# Mutating a nanobody against a PTS EIIB type-3 domain

The target is a PTS EIIB type-3 domain-containing protein from the Terrabacteria group.

Target sequence: MNILLVCAAGLSTSLLVNKMKASLTEEQKGWRIEAHPIAETADFINDFDVILLGPQVGHKLNAVKKDFESYNKPIAVINPVDYGMGRGKEVVEFAAKLYREQ

Starting nanobody (both chains are numbered sequentially): QVQLQESGGGLVQAGGSLTLSCAVSGLIDSIIATGWFRQAPGKEREFVAAIWSYGGYTYYTDSVKGRFTISRDNAKNTVFLQMNSLKPEDTAVYYCAAQDADSYSPTLSPESADYWGQGTQVTVSS

Predicted structure:
Amino acid sequence: MNILLVCAAGLSTSLLVNKMKASLTEEQKGWRIEAHPIAETADFINDFDVILLGPQVGHKLNAVKKDFESYNKPIAVINPVDYGMGRGKEVVEFAAKLYREQ
Amino acid sequence: QVQLQESGGGLVQAGGSLTLSCAVSGLIDSIIATGWFRQAPGKEREFVAAIWSYGGYTYYTDSVKGRFTISRDNAKNTVFLQMNSLKPEDTAVYYCAAQDADSYSPTLSPESADYWGQGTQVTVSS
């Protein structure tokens, strides 16, 4: 399963992405996790299964859902506390749940 | 450009219930969190509860957890605080506050809140 995080331009979420990768179990080996600016969503969405918005761009959720609805992929906002505190395991479990329940 | 108007405060007996409302108006597109603070006489303003505009995430200070419920009516752009099992210690001026996306913080705080209401008095008598 491949997870795309989209964020505000110029922001780095590398710490959260690293914490997410570090939390992957043996069964999740090979899961791809990348963060890209929200403006680049169209460039990456085909390569990913679940789209997660950082909370700072959470107000763009409805527009992103509308623009990419034809891809039929889960799109949701990350819990702001988990995002801000770098709770990588919790964010991975959130993405996995979205993927299972689509 | 964003206005917050609280309502629903008043005098209530201990053990009673009260619902506060915060109507959010203006250029609200970039508001990512709305919540409540309170200030008792002689004390610092303290966080009570918050709800995020997107994702529906909520959180509470420990002293109100299980007694207070924050919710949002998206159609009316109104945030509610349902206060149950009220205690004299809950007596305070309650303030609605909102956080813009440009001021993101993992939790709503007095420093991260961009907009404030005028406050509504809640008095819980014994």
């Amino acid at each position: 399963m491949n997870i795309l995080l989209v964020c505000a331009a110029g922001l780095s979420t590398s710490l959260l992405v690293n914490k997410m990768k570090a939390s992957l179990t043996e069964e999740q080996k090979g899961w791809r996790i990348e963060a890209h600016p929200i403006a680049e969503t169209a460039d990456f969405i085909n390569d990913f299964d679940v789209i997660l918005l950082g909370p700072q761009v959470g107000h763009k959720l409805n527009a992103v859902k509308k623009d990419f609805e034809s891809y039929n992929k889960p799109i949701a906002v990350i819990n702001p506390v988990d995002y801000g505190m770098g709770r990588g395991k919790e964010v991975v479990e959130f993405a996995a749940k979205l993927y299972r329940e689509q | 450009q964003v206005q917050l108007q609280e309502s629903g405060g008043g005098l209530v007996q201990a053990g009673g219930s009260l619902t506060l409302s915060c109507a959010v108006s203006g250029l609200i597109d970039s508001i990512i969190a709305t919540g409540w603070f309170r200030q008792a006489p002689g004390k610092e303003r303290e966080f009570v509860a918050a709800i995020w505009s997107y994702g529906g995430y909520t959180y509470y200070t420990d002293s109100v957890k299980g007694r207070f419920t924050i919710s949002r009516d998206n159609a009316k752009n109104t945030v509610f605080l349902q206060m149950n099992s009220l205690k004299p210690e809950d007596t305070a001026v309650y303030y609605c506050a909102a956080q813009d996306a440009d001021s993101y913080s993992p939790t709503l705080s007095p420093e991260s809140a961009d907009y404030w209401g005028q406050g509504t008095q809640v008095t819980v008598s014994s």

Every structure here, and every gain, loss or tie, is a computational estimate rather than a measurement.

## Y59F

Is Y59F predicted to be a gain-of-affinity mutation?

Prediction: Yes, affinity improves over the starting design, our initial template.

The nanobody's Y59, in CDR2, has no lasting contact with the target. Phenylalanine keeps the ring but drops the hydroxyl, and it settles against the target's P80 and V81. These nonpolar helix residues probably suit a purely hydrophobic ring better. Nearby, the nanobody's Y57 gains a hydrogen bond to the backbone of target N79. This mutant becomes the template.

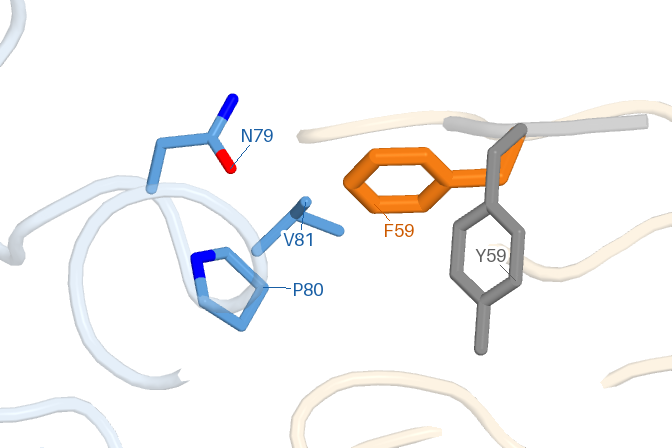
Y59F beside target N79, P80 and V81, with the old side chain in gray, the new one in orange and target residues in blue. Here and below, any dashes link polar atoms that lie close in one sampled model; the text goes by what most predictions agree on, which may be fewer bonds.

## A101E

Is the A101E mutant expected to bind more tightly than the template?

Prediction: No, binding is far weaker.

In the template, CDR3 residue A101 rests against the target's H59. With glutamate there, no reliable binding pose emerges. A longer, charged side chain may be hard to accommodate where a methyl group fits, so alanine stays.

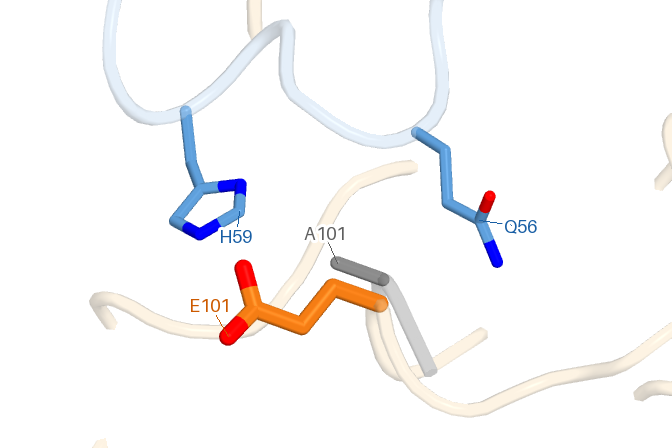
A101E laid onto the template's pose, near target Q56 and H59.

## Y57L

How does Y57L come out in the modelling: better binder, worse binder or equivalent?

Prediction: A much worse binder.

Y57 in CDR2 does two jobs. It lies against target I78, N79 and P80, and it hydrogen bonds to the backbone of V77 and N79. The leucine mutant cannot be placed on the target with confidence. Leucine is hydrophobic but shorter and has no polar group, so greasiness alone seems insufficient here.

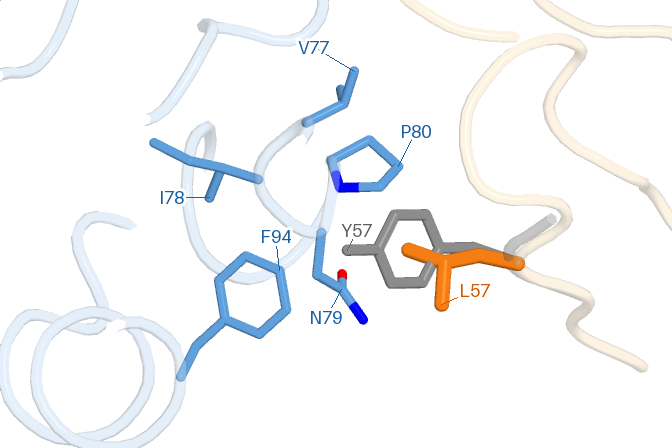
Y57L overlaid on the template's pose, with target V77, I78, N79, P80 and F94.

## Y57G

Is the Y57G version predicted to be a better binder than the template?

Prediction: No, it is a far poorer one.

Glycine removes the side chain that covers the target's I78 to P80 stretch, and no convincing complex forms. Lost packing and hydrogen bonding are likely causes, and the flexibility of glycine may also loosen CDR2.

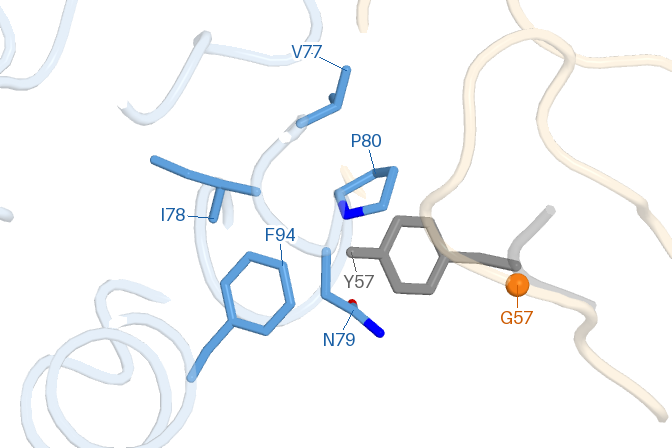
Y57G near target V77, I78, N79, P80 and F94.

## P106F

Which way does predicted affinity move with P106F?

Prediction: Steeply downward.

P106 in CDR3 sits against G84 in a target helix. Glycine has no side chain, so a compact partner can come very close. The phenylalanine mutant has no dependable pose: its ring may be too bulky for the spot, or the loop may need proline's rigidity.

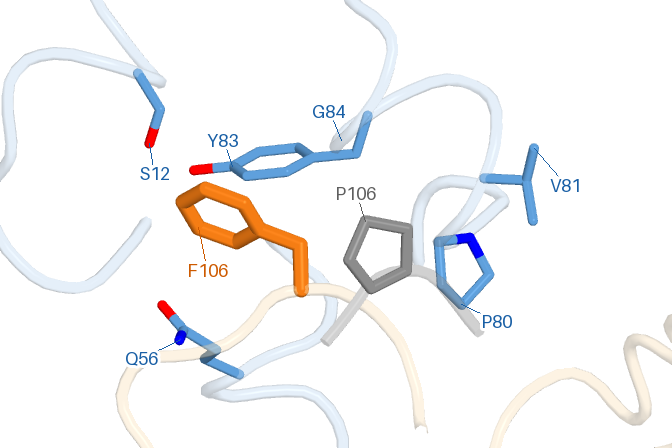
P106F with target S12, Q56, P80, V81, Y83 and G84.

## F59A

Does F59A leave the target more firmly bound in the model than the template does?

Prediction: No, less firmly.

The nanobody's F59 leans on target P80 and V81, whereas alanine keeps no consistent contact. Together with the tyrosine result, this suggests that the position rewards a nonpolar side chain large enough to reach the helix. The template keeps F59.

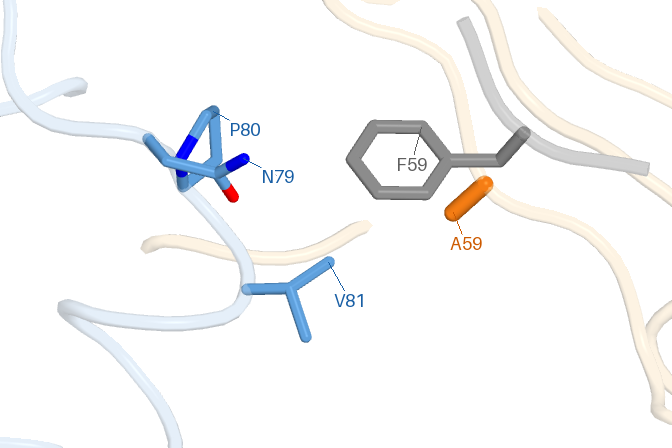
F59A beside target N79, P80 and V81.

## Y57K

Does Y57K bring a gain in computed affinity?

Prediction: No, it reduces affinity sharply.

Lysine is long and can donate hydrogen bonds, so in principle it could reach the target backbone at V77 and N79, as the nanobody's tyrosine does. Yet the mutant finds no trustworthy pose. A flexible, charged chain is presumably a poor substitute for a flat ring lying across I78, N79 and P80.

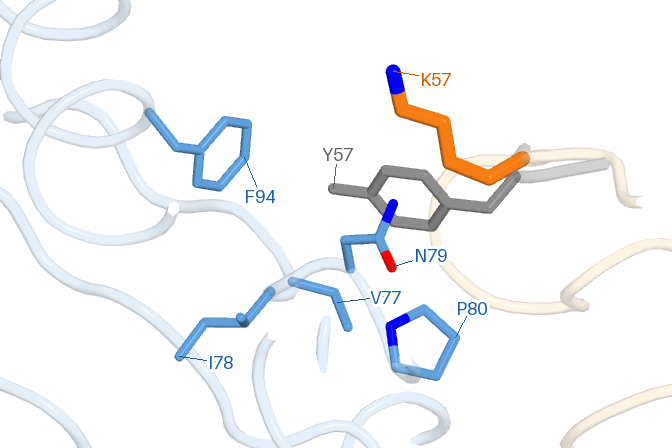
Y57K superimposed on the template's pose, near target V77, I78, N79, P80 and F94.

## Y57Q

Compared with the template, is Y57Q modelled to bind more tightly?

Prediction: No, much more weakly.

Glutamine offers hydrogen bonding without a charge, but again the binding mode is unresolved. With leucine, glycine, lysine and glutamine all faring badly, the likely lesson is that the target's V77 to P80 segment favors tyrosine's combination of a broad ring and a polar tip. Y57 stays.

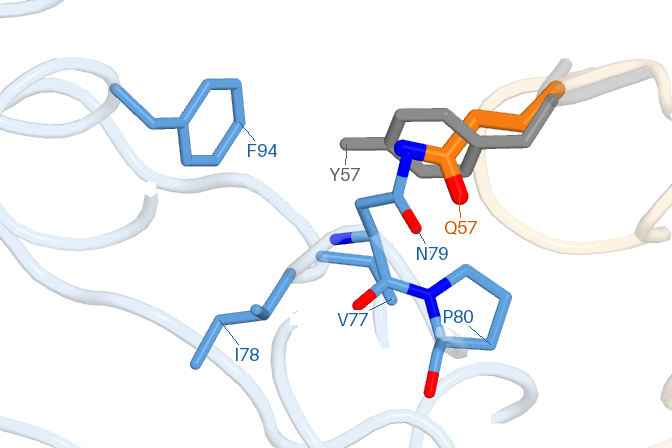
Y57Q laid onto the template's pose, with target V77, I78, N79, P80 and F94.

## W52L

Is W52L predicted to be better, worse or equivalent?

Prediction: Far worse.

W52 in CDR2 presses on the target's P80, as the nanobody's Y57 and F59 also do. Proline rings stack well against aromatic faces. Leucine is smaller and has no such face, which may explain why this mutant has no well-defined pose.

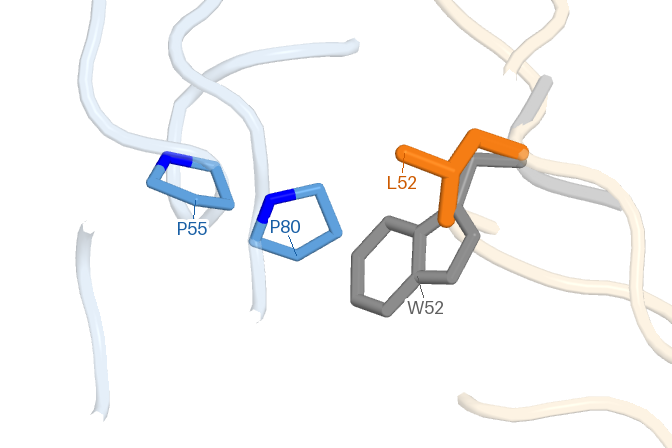
W52L overlaid on the template's pose, near target P55 and P80.

## W52F

Should we expect W52F to make a better binder than the template?

Prediction: No, it makes a much poorer one.

Phenylalanine keeps an aromatic ring that might replace tryptophan against target P80, but the model still cannot settle on a complex. Aromatic character alone appears insufficient. The larger indole may be needed to reach the proline or to support neighboring nanobody side chains, so W52 is retained.

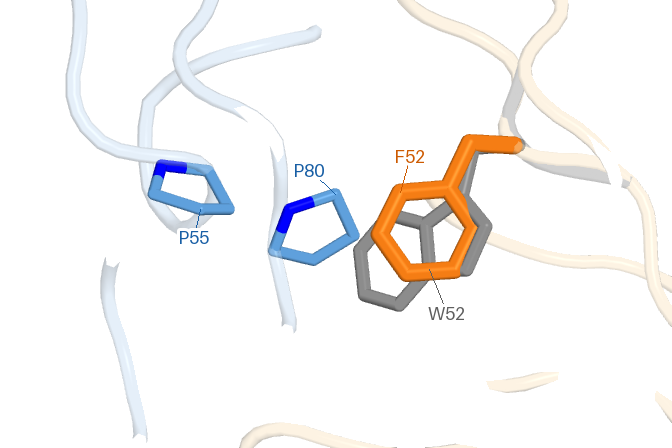
W52F placed on the template's pose, near target P55 and P80.

## Y104F

In which direction does Y104F take the computed affinity?

Prediction: Upward.

Y104 in CDR3 nestles against target P55, Q56 and Y83, and in the template it hydrogen bonds to the backbone of P80. Phenylalanine keeps that packing and gives up the hydrogen bond, so the contacts alone do not explain the gain. One possibility is that burying the hydroxyl costs more in lost contact with water than the bond repays. The template now carries Y59F and Y104F.

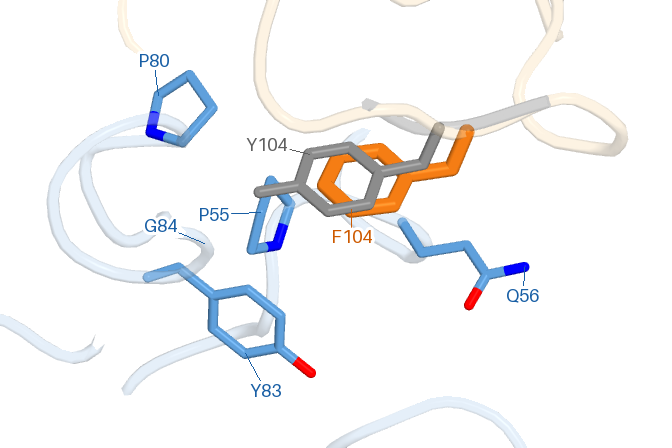
Y104F among target P55, Q56, P80, Y83 and G84.

## I32L

Is the target predicted to be held more firmly with I32L?

Prediction: Yes, more firmly.

I32 in CDR1 touches the target's H59. Leucine keeps that contact and also reaches Q56 in the preceding loop. The two side chains are the same size, but leucine branches one carbon farther from the backbone, which plausibly fits this surface better. I32L joins Y59F and Y104F in the template.

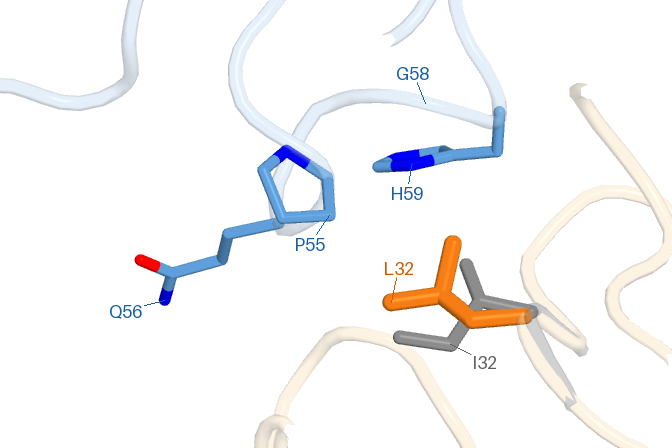
I32L beside target P55, Q56, G58 and H59.

## A101E on the updated template

With F104 and L32 in place, is A101E a predicted gain-of-affinity mutation?

Prediction: No, affinity drops a long way.

This time the mutant has a pose to inspect. Glutamate lies against target H59, as alanine does, and adds a hydrogen bond to it, so the contacts do not account for the loss. The cost of partly burying a charge may outweigh the new bond. An extra hydrogen bond does not guarantee a better design, and A101 stays.

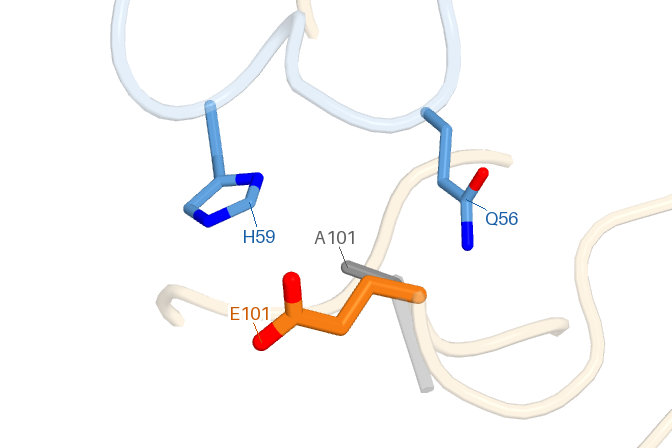
A101E near target Q56 and H59.

## Y54L

Does the Y54L mutant bind more tightly than the template in the calculations?

Prediction: No, its binding is far weaker.

In the current template, Y54 in CDR2 lies along a target helix, covering G58, H59 and L61. Leucine leaves the nanobody without a credible pose. A flat ring can lie close to the backbone exposed at a glycine, and a branched side chain probably cannot cover the same surface.

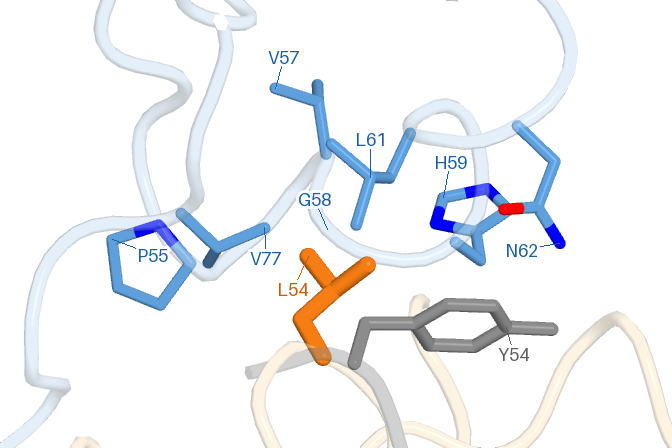
Y54L laid onto the template's pose, with target P55, V57, G58, H59, L61, N62 and V77.

## P106Q

What is the computed verdict on P106Q: better, worse or equivalent?

Prediction: A much worse binder.

Glutamine still touches target G84, just as proline does, so no lost contact explains the drop. Both glutamine and phenylalanine are larger than proline and free up the backbone, which suggests that compactness, control of the CDR3 shape, or both matter here. P106 remains.

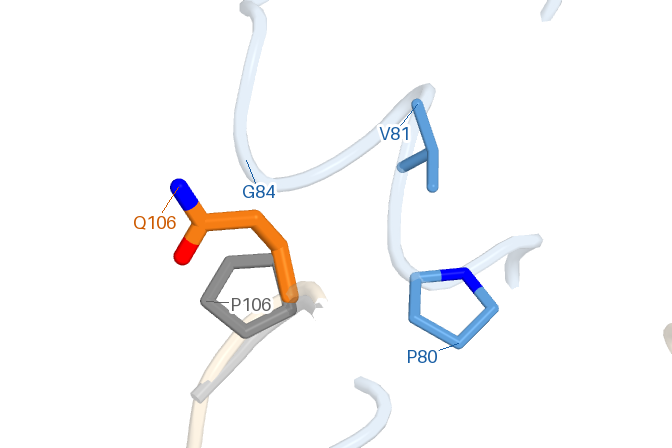
P106Q beside target P80, V81 and G84.

## W52F on the updated template

Now that the template includes F104 and L32, is its W52F version predicted to be the better binder?

Prediction: No, it is far poorer.

Replacing the tryptophan that meets target P80 once more leaves the complex without a reliable structure. The gains in CDR1 and CDR3 apparently do not compensate for a smaller ring in CDR2.

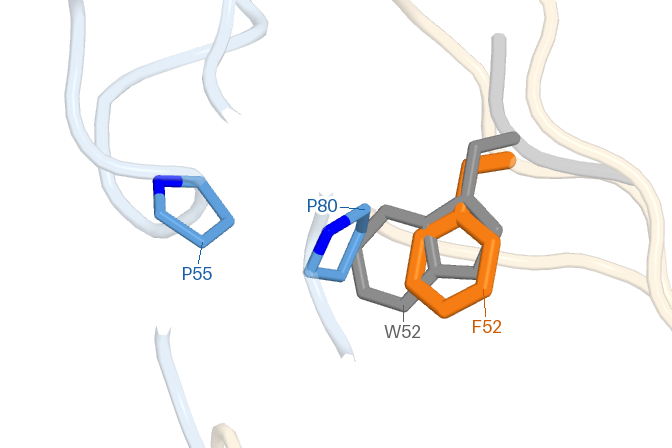
W52F near target P55 and P80.

## L32N

Where does predicted affinity go with L32N?

Prediction: Sharply down.

The nanobody's L32 lies against target Q56 and H59. Asparagine has a similar branched outline but is polar, and it holds no lasting contact with the target. Although glutamine and histidine are polar too, they seem to serve here as surfaces for a hydrophobic side chain to rest on. Leucine is kept.

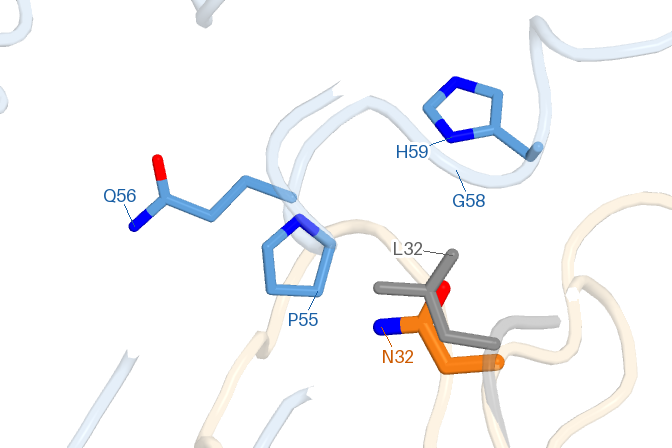
L32N beside target P55, Q56, G58 and H59.

## Y54M

Is Y54M expected to leave the target more firmly bound than the template does?

Prediction: No, much less firmly.

Methionine is flexible and could in principle mold itself to target G58, H59 and L61, where the nanobody's tyrosine sits. No convincing pose appears, however. As with leucine, hydrophobicity seems insufficient, though these mutants cannot separate the value of the ring from that of its hydroxyl. Y54 stays.

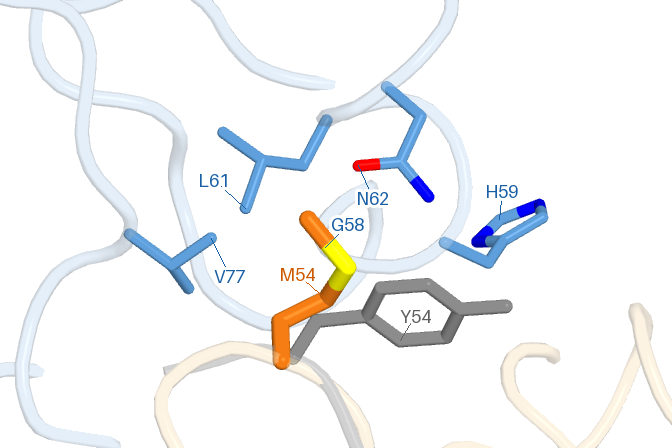
Y54M overlaid on the template's pose, with target G58, H59, L61, N62 and V77.

## What this target wants from a binder

The best design carries I32L, Y59F and Y104F. It is predicted to bind far better than the starting nanobody, with a confidently modelled interface.

Its sequence: QVQLQESGGGLVQAGGSLTLSCAVSGLIDSILATGWFRQAPGKEREFVAAIWSYGGYTFYTDSVKGRFTISRDNAKNTVFLQMNSLKPEDTAVYYCAAQDADSFSPTLSPESADYWGQGTQVTVSS

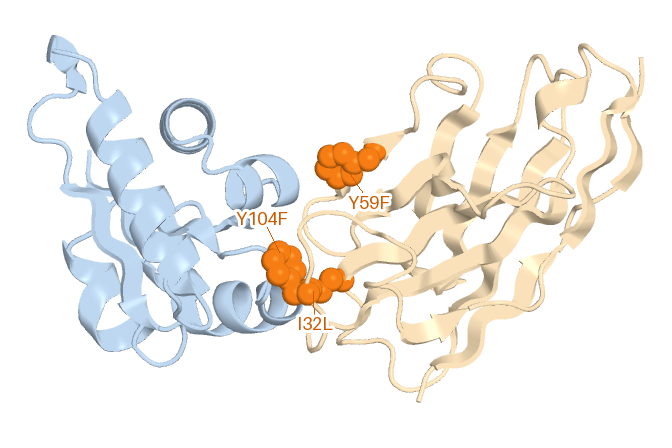
The whole final complex, with the target in pale blue, the nanobody in pale orange and side chains that differ from the start as orange spheres.

The predictions favor an aromatic cluster from CDR2 around the target's P80: tryptophan at 52, tyrosine at 57 to pack and to hydrogen bond with the backbone of V77 and N79, and phenylalanine at 59 to reach V81 as well. In CDR3 they favor phenylalanine at 104 against target P55, Q56 and Y83, and compact, rigid proline at 106 against G84.

Around the target's H59, the preferred nanobody residues are tyrosine at 54, which also covers G58 and L61, leucine at 32, which also reaches Q56, and a small alanine at 101.

The predictions argue against shrinking or removing the rings at nanobody positions 52, 54, 57 and 59, adding bulk at 106, or placing a polar amide at 32 or a negative charge at 101. Overall, they favor well-fitted aromatic and hydrophobic surfaces over extra polar groups, with Y57 supplying the hydrogen bonds that remain.